Student: Which surface does this minibinder cover on its target, a STAS domain-containing protein from Flavobacteriaceae?

The target is: MALEIKEQHGIFEILGTVTSQNLGALSIYFQTVLEKEESIVVNIEGVVKMDSSSALFFEKLYKEAAASHKVVTIVGKQNADIAKIMRMTKTDYILSPDRA

The 91-residue starting binder is: SKLEEALKELEKLKKKLIANAKDKDKIREISDELEKVVDEYPDELADTAYIKPTYISDPFMEAIYIVLLETLKEMIRITKERIKEAKANGN

A model of the two together, with the target as the first chain:
Amino acid sequence: MALEIKEQHGIFEILGTVTSQNLGALSIYFQTVLEKEESIVVNIEGVVKMDSSSALFFEKLYKEAAASHKVVTIVGKQNADIAKIMRMTKTDYILSPDRA
Amino acid sequence: SKLEEALKELEKLKKKLIANAKDKDKIREISDELEKVVDEYPDELADTAYIKPTYISDPFMEAIYIVLLETLKEMIRITKERIKEAKANGN
Repeated sequence: MALEIKEQHGIFEILGTVTSQNLGALSIYFQTVLEKEESIVVNIEGVVKMDSSSALFFEKLYKEAAASHKVVTIVGKQNADIAKIMRMTKTDYILSPDRA
Repeated sequence: SKLEEALKELEKLKKKLIANAKDKDKIREISDELEKVVDEYPDELADTAYIKPTYISDPFMEAIYIVLLETLKEMIRITKERIKEAKANGN
């Protein structure tokens, strides 16, 4: 399944499979978005599959935004596959408790 | 070959994208054209780093331009490697 990014009202949904081949473009995309926004929501509930490097990418995005006094809220805790890989890479702390 | 046809379409879209970097309507059109190319060459362009951006508001169109450009660059690089491999195998 191809990777898709949907944006509506500052909420960025990522759908499909995230691989290391996508991470360069995703990095530049969100860096460009964060030049214009101080707070965004990135919803990864729709990610069907990701690997360890993708989990580390989302952690890097989260931490780099915070270092620049910006907020990236990552929603994905209901997705068991994401939760599993993020626990294994110790990146699950970045997942929002969702809707709270 | 179909790989060479796909590469030709990707190169065409990249040139069109660069020429229309500030035209939001053209950027959306080029995104749709890229999806069509991917659908036309599904075996040739499988696993080539394609990203589909949809429902993107005007304030974020600069980000769409940038992700499309980087996506096209990577898809072209991979397709060229596949052509090289095919020629090495007598294809």

Tutor: It covers a strand near the target's N-terminus and the helical face beside it. A short binder strand, including Lys52 and Thr54, pairs with the target backbone from Leu3 to Glu7. The following loop sets binder Phe60 against target Phe12 and Val33, and the binder's third helix lies across target Ala25, Ile28, Tyr29 and Thr32.

Every structure and effect here comes from a prediction model's assessment of the interface, not from measurement. Each variant is made from the best design so far, the template, and compared with it.

Student: What does Ala63Asp do, in the third helix?

Tutor: Computed binding goes down sharply. Binder Ala63 rests against target Tyr29 and Thr32, and with aspartate the binder can no longer be placed reliably. A larger, charged group probably fits this close contact poorly and is costly to strip of water. The template keeps alanine.

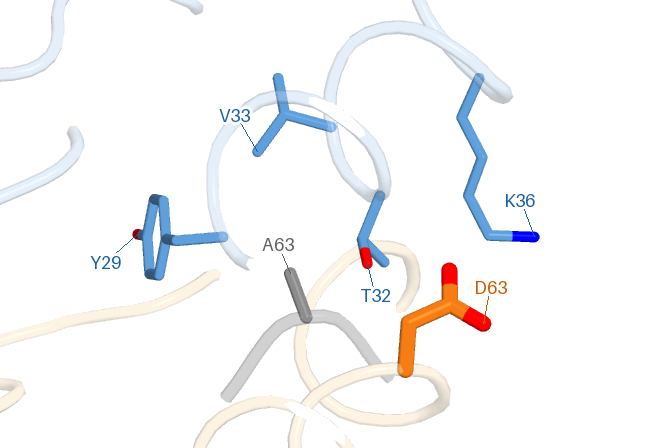
Ala63Asp is shown with the old side chain in gray, the new one in orange, and target Tyr29, Thr32, Val33 and Lys36 in blue. The close-ups each come from a single predicted structure, whose polar contacts are dashed; the text follows the consensus of the predictions, so the two can differ.

Student: What about Ile56Arg with Glu62Ala?

Tutor: That variant ranks worse and is set aside. In the binder loop, Ile56 lies against target Glu7, whereas arginine lies against Gln8. On the helix, Glu62 touches target Thr32 and forms a salt bridge with Lys36. Alanine removes a like-charge approach to target Glu35, but also loses the bridge and only grazes Thr32. Either change could be responsible.

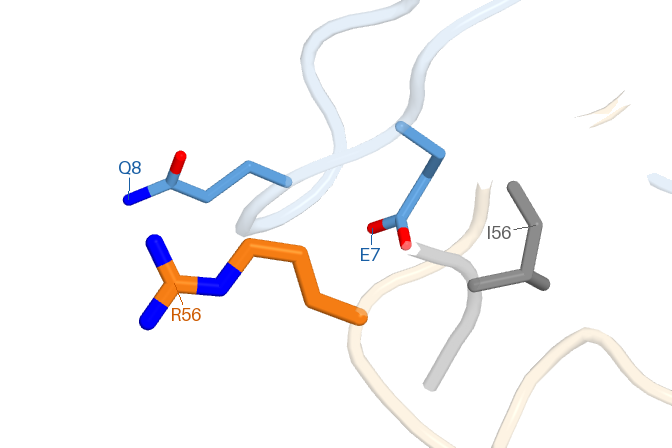
Ile56Arg appears beside target Glu7 and Gln8, with the old binder laid onto the new pose.

Student: How do Tyr50Asn and Thr54Tyr fare together?

Tutor: They are predicted to destabilize the complex severely, so neither is kept. Binder Tyr50 touches target Ala2, while Thr54 hydrogen-bonds to target Glu4 and pairs with the backbone of Ile5 and Glu7. The variant has no trustworthy arrangement to inspect. Replacing a compact, strand-favoring threonine may upset the pairing, though losing the ring at 50 could also matter.

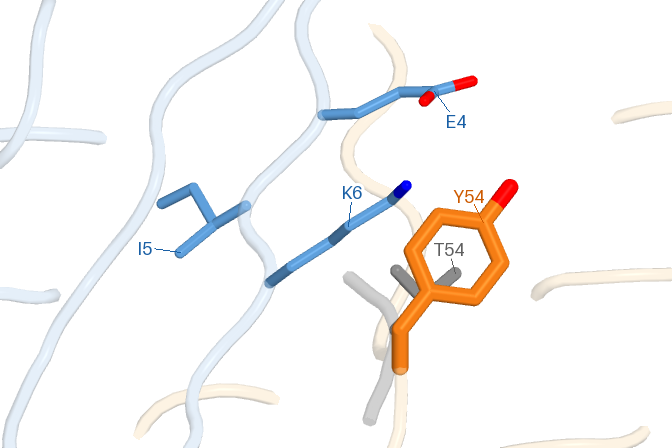
Thr54Tyr is drawn with target Glu4, Ile5 and Lys6.

Student: And Phe60Trp with Ile66Ser?

Tutor: Computed binding is about the same, and the template stays. Tryptophan keeps phenylalanine's contacts with target Glu7, Phe12, Val33 and Glu37, reaches Lys36 and hydrogen-bonds to Glu7. On the helix, serine gives up most of Ile66's packing against target Ile28 and Thr32. Both changes may be harmless, or a gain may offset a loss.

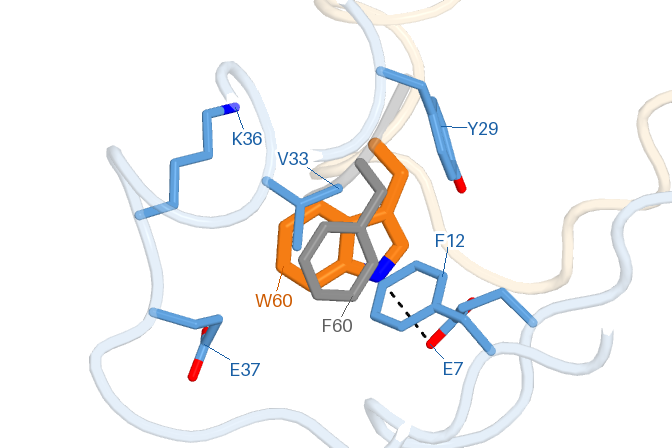
Phe60Trp sits among target Glu7, Phe12, Tyr29, Val33, Lys36 and Glu37.

Student: What happens with Lys52Leu and Ile56Lys?

Tutor: The modelled interaction gets weaker, and both are dropped. Leucine preserves the binder strand's backbone bonds to target Leu3 and Ile5 but loses Lys52's contact with Glu4. Lysine at 56 only brushes target Glu7 and Gln8. Both variants with a positive residue at 56 lose ground, which suggests isoleucine suits the spot better, although neither isolates that change.

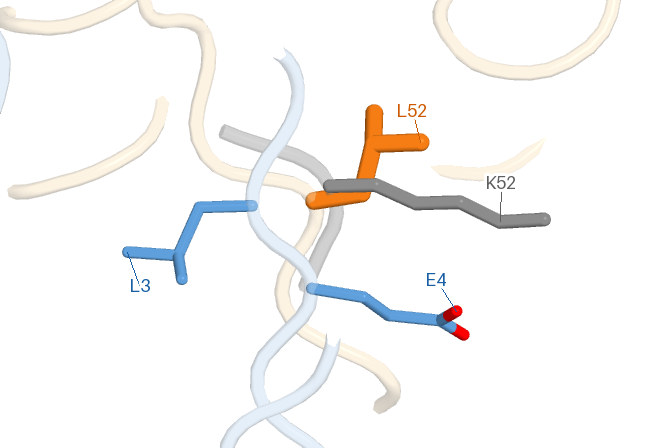
Lys52Leu is shown next to target Leu3 and Glu4.

Student: Suppose the changes are Lys52Tyr and Val67Trp.

Tutor: The binder is predicted to bind far more weakly, so the template stands. Binder Lys52 lies along the paired strand, and Val67 fits against target Ala25 and Tyr29. The variant has no dependable docked position. Tryptophan may be too bulky to fit between the helices, but its effect cannot be separated from the tyrosine's.

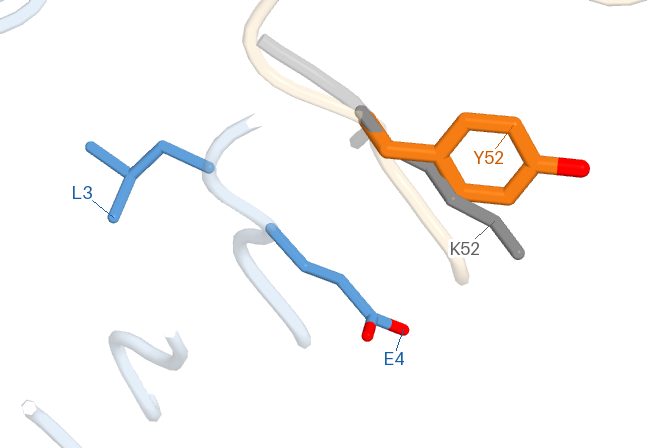
Lys52Tyr is drawn beside target Leu3 and Glu4.

Student: What comes of Tyr55Gly with Ala86Lys?

Tutor: The ranking hardly moves, and neither is adopted. Binder Tyr55 leans on target Lys6 and makes a backbone bond with Glu7. Glycine loses both, but neighboring Ile56 takes up backbone bonding to Glu7, which may compensate. Position 86, far along the third helix, has no lasting contact with the target as either residue.

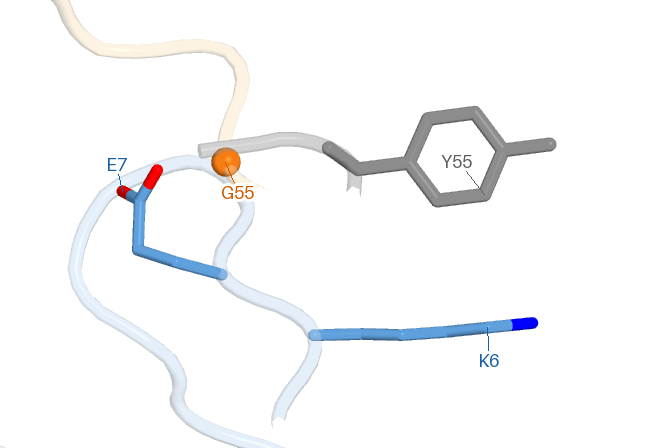
Tyr55Gly appears with target Lys6 and Glu7.

Student: What does Phe60Ser do alone?

Tutor: Computed binding goes down. The binder's ring spans target Glu7, Phe12, Val33 and Glu37, while serine merely skims Lys36. Binder Glu62 and Ile66 also lose touch with target Thr32. A small polar side chain apparently cannot cover this partly hydrophobic patch, so phenylalanine stays.

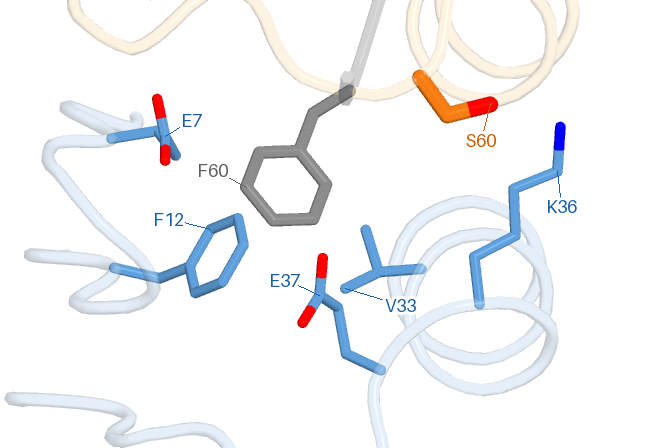
Phe60Ser is shown with target Glu7, Phe12, Val33, Lys36 and Glu37.

Student: And Phe60His?

Tutor: It ranks about level with the template, which is retained. Histidine reaches the same target residues as phenylalanine and adds a hydrogen bond to Glu37. Taken with tryptophan and serine, this suggests that the position needs a flat ring to cover the patch, and that the ring can be somewhat polar.

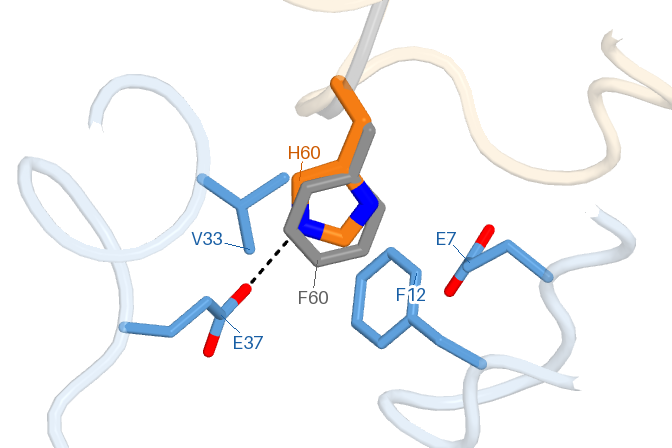
Phe60His lies among target Glu7, Phe12, Val33 and Glu37.

Student: How about Tyr50Lys with Val67Phe?

Tutor: The pair is predicted to destabilize the complex and is not kept. Lysine still touches target Ala2. Phenylalanine extends beyond valine's partners, target Ala25 and Tyr29, to Leu3, Ile5 and Leu26. Meanwhile, target Leu3 loses its packing with binder Ile51 and its backbone bond to binder Lys52. The ring may gain its contacts by crowding the strand, though the lysine could share the blame.

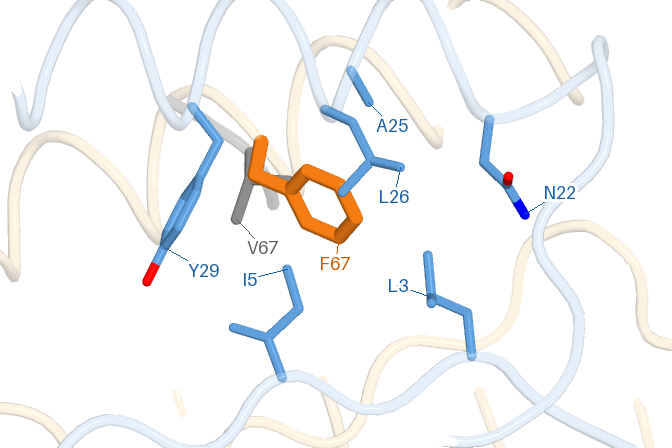
Val67Phe is drawn with target Leu3, Ile5, Asn22, Ala25, Leu26 and Tyr29.

Student: What do Ala49Gly and Pro53Phe do?

Tutor: Computed binding goes up, and this variant becomes the template. In the binder strand, Pro53 scarcely reaches target Ile5, whereas phenylalanine settles against both Ile5 and Tyr29. Proline is also generally a poor fit for a regular strand. In the preceding loop, glycine trades alanine's packing against target Gln21 for faint contact with Gln21 and Asn22. Better packing at 53 is a plausible cause, but a more flexible loop may contribute.

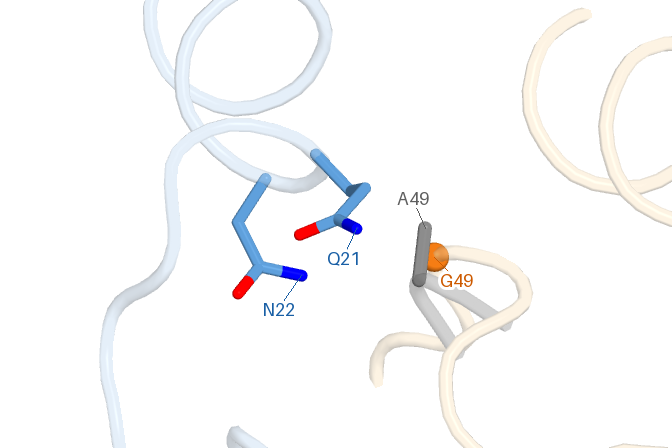
Ala49Gly is shown near target Gln21 and Asn22.

Student: On that template, what about Glu62Asp with Ile64Val?

Tutor: The variant is predicted to bind more tightly, and both changes carry forward. Each shortens a side chain on the third helix. Aspartate keeps the salt bridge to target Lys36, and valine draws back from target Tyr29. Elsewhere, binder Ile56 gains contact with target Ile5, and the backbone of binder Pro59 hydrogen-bonds to Lys36. The shorter residues may let the loop settle closer, but neither can be credited alone.

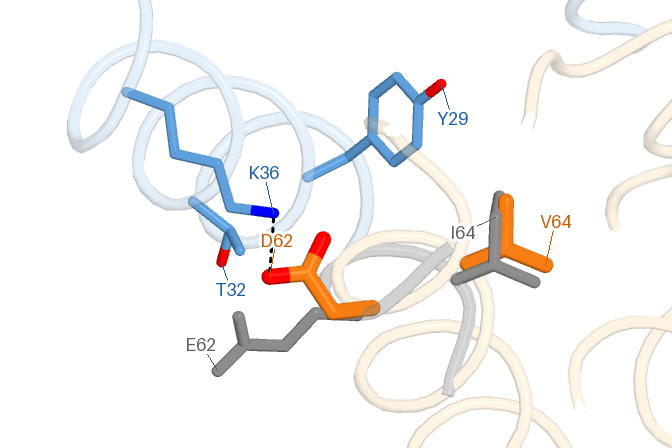
Glu62Asp and Ile64Val appear with target Tyr29, Thr32 and Lys36.

Student: How does Ile51Tyr compare?

Tutor: It ranks worse, so isoleucine remains. Binder Ile51, just before the strand, nestles against target Leu3 and Ile5. Tyrosine keeps these, adds Asn22, Ala25 and Leu26, and hydrogen-bonds to the target backbone. The contacts do not explain the loss, though burying a larger, more polar group may carry a cost.

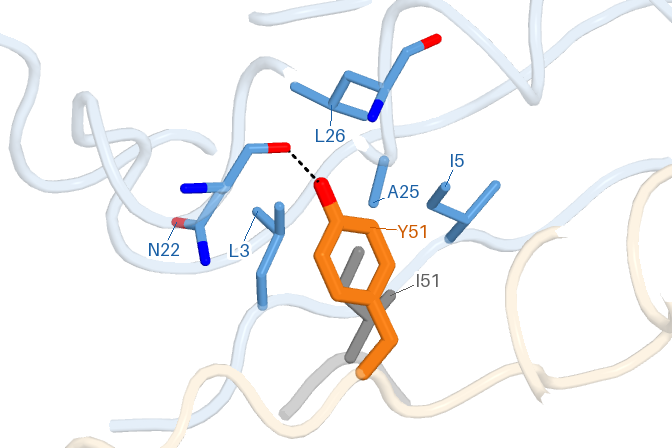
Ile51Tyr is drawn among target Leu3, Ile5, Asn22, Ala25 and Leu26.

Student: What is the effect of Val67Ala?

Tutor: The modelled interaction gets much stronger, making this the new template. Valine at this stage touches target Ala25, Ile28 and Tyr29, while alanine touches only Tyr29. However, the backbones of binder Gly49 and Tyr50 now hydrogen-bond to target Asn22, and binder Ile51 reaches target Leu26. A small residue here seems to let the nearby loop seat itself, which also fits the poorer variants containing phenylalanine or tryptophan at 67.

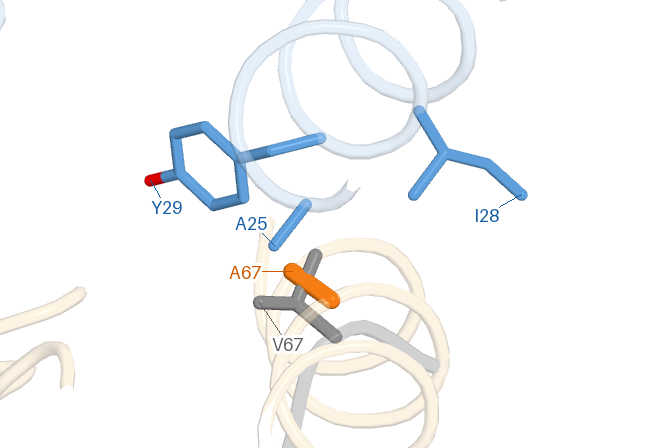
Val67Ala faces target Ala25, Ile28 and Tyr29.

Student: And Phe53Met?

Tutor: Computed binding is essentially unchanged, and the template keeps phenylalanine. Methionine loses the ring's contact with target Tyr29 and only grazes Ile5. Binder Thr54 loses its bonds to target Glu4 and Ile5, while binder Tyr55 gains contacts with target Lys6 and Glu7. So the ring appears dispensable, and the earlier gain may owe something to removing proline or to Gly49.

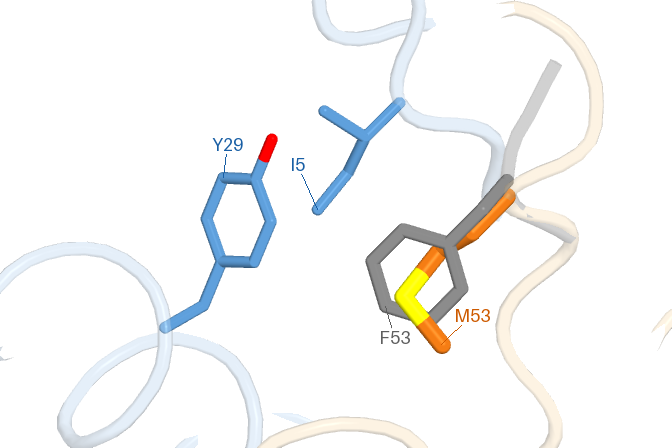
Phe53Met is shown with target Ile5 and Tyr29.

Student: What does Ile78Lys do?

Tutor: It ranks about the same and is not adopted. Binder Ile78, further along the third helix, touches target Gln21, while lysine makes no persistent contact. That peripheral packing probably contributes little.

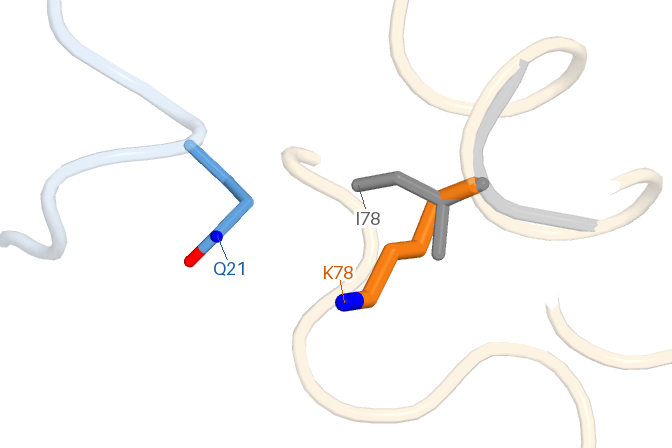
Ile78Lys is drawn with target Gln21.

Student: And Glu74Asn?

Tutor: The modelled interaction holds steady, so the template stays. Binder Glu74, on the same helix, hardly meets target Gln21, whereas asparagine hydrogen-bonds to its side chain and backbone. Such bonds at the rim may simply replace bonds to water.

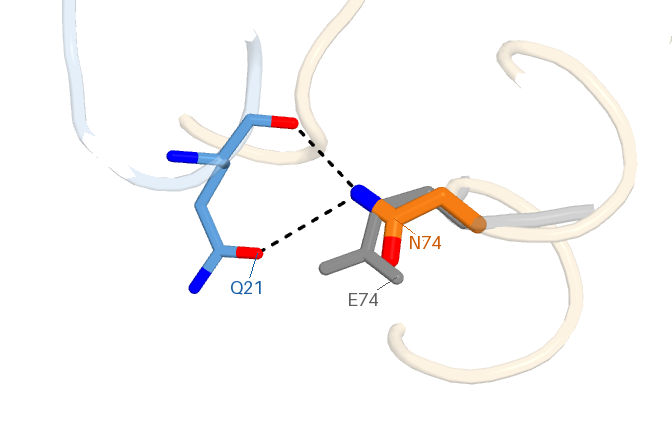
Glu74Asn appears beside target Gln21.

Student: Which design is best overall?

Tutor: The one carrying Ala49Gly, Pro53Phe, Glu62Asp, Ile64Val and Val67Ala. It ranks far better than the start, and its interface is predicted with confidence.

Its sequence is: SKLEEALKELEKLKKKLIANAKDKDKIREISDELEKVVDEYPDELADTGYIKFTYISDPFMDAVYIALLETLKEMIRITKERIKEAKANGN

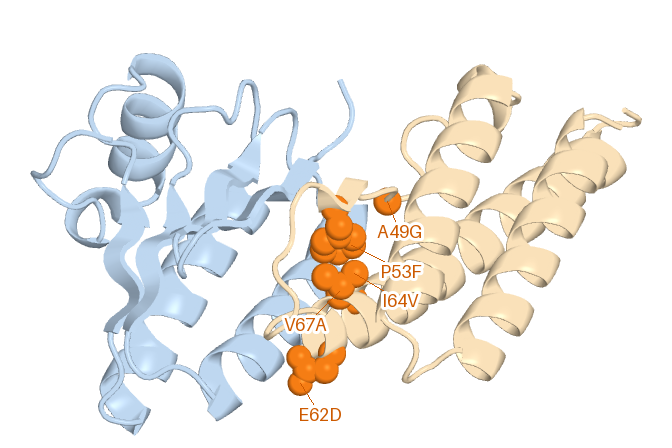
The whole final complex is shown with the target in pale blue, the binder in pale orange, and the side chains that differ from the start as orange spheres.

Student: So what does this target want from a binder?

Tutor: The predictions favor a binder strand paired with target Leu3 to Ile5, with Lys52 and Thr54 against target Glu4 and isoleucines flanking it at 51 and 56. Phenylalanine or methionine serves at 53. At 60 they favor a ring over target Phe12 and Val33. Where the binder helix meets target Tyr29, they favor small side chains, most clearly alanine at 63 and 67. Gly49, Val64 and an Asp62 that bridges to target Lys36 belong to the best design too, though each is supported only as part of a pair.

They disfavor aspartate at 63, serine at 60 and tyrosine at 51. Paired changes also argue, less directly, against large rings at 67, tyrosine at 54 and positive residues at 56. The changes at 55, 74, 78 and 86 appear to matter little. Overall, the predictions favor side chains that leave room for the strand and its loops to seat, even over larger ones that touch more of the target.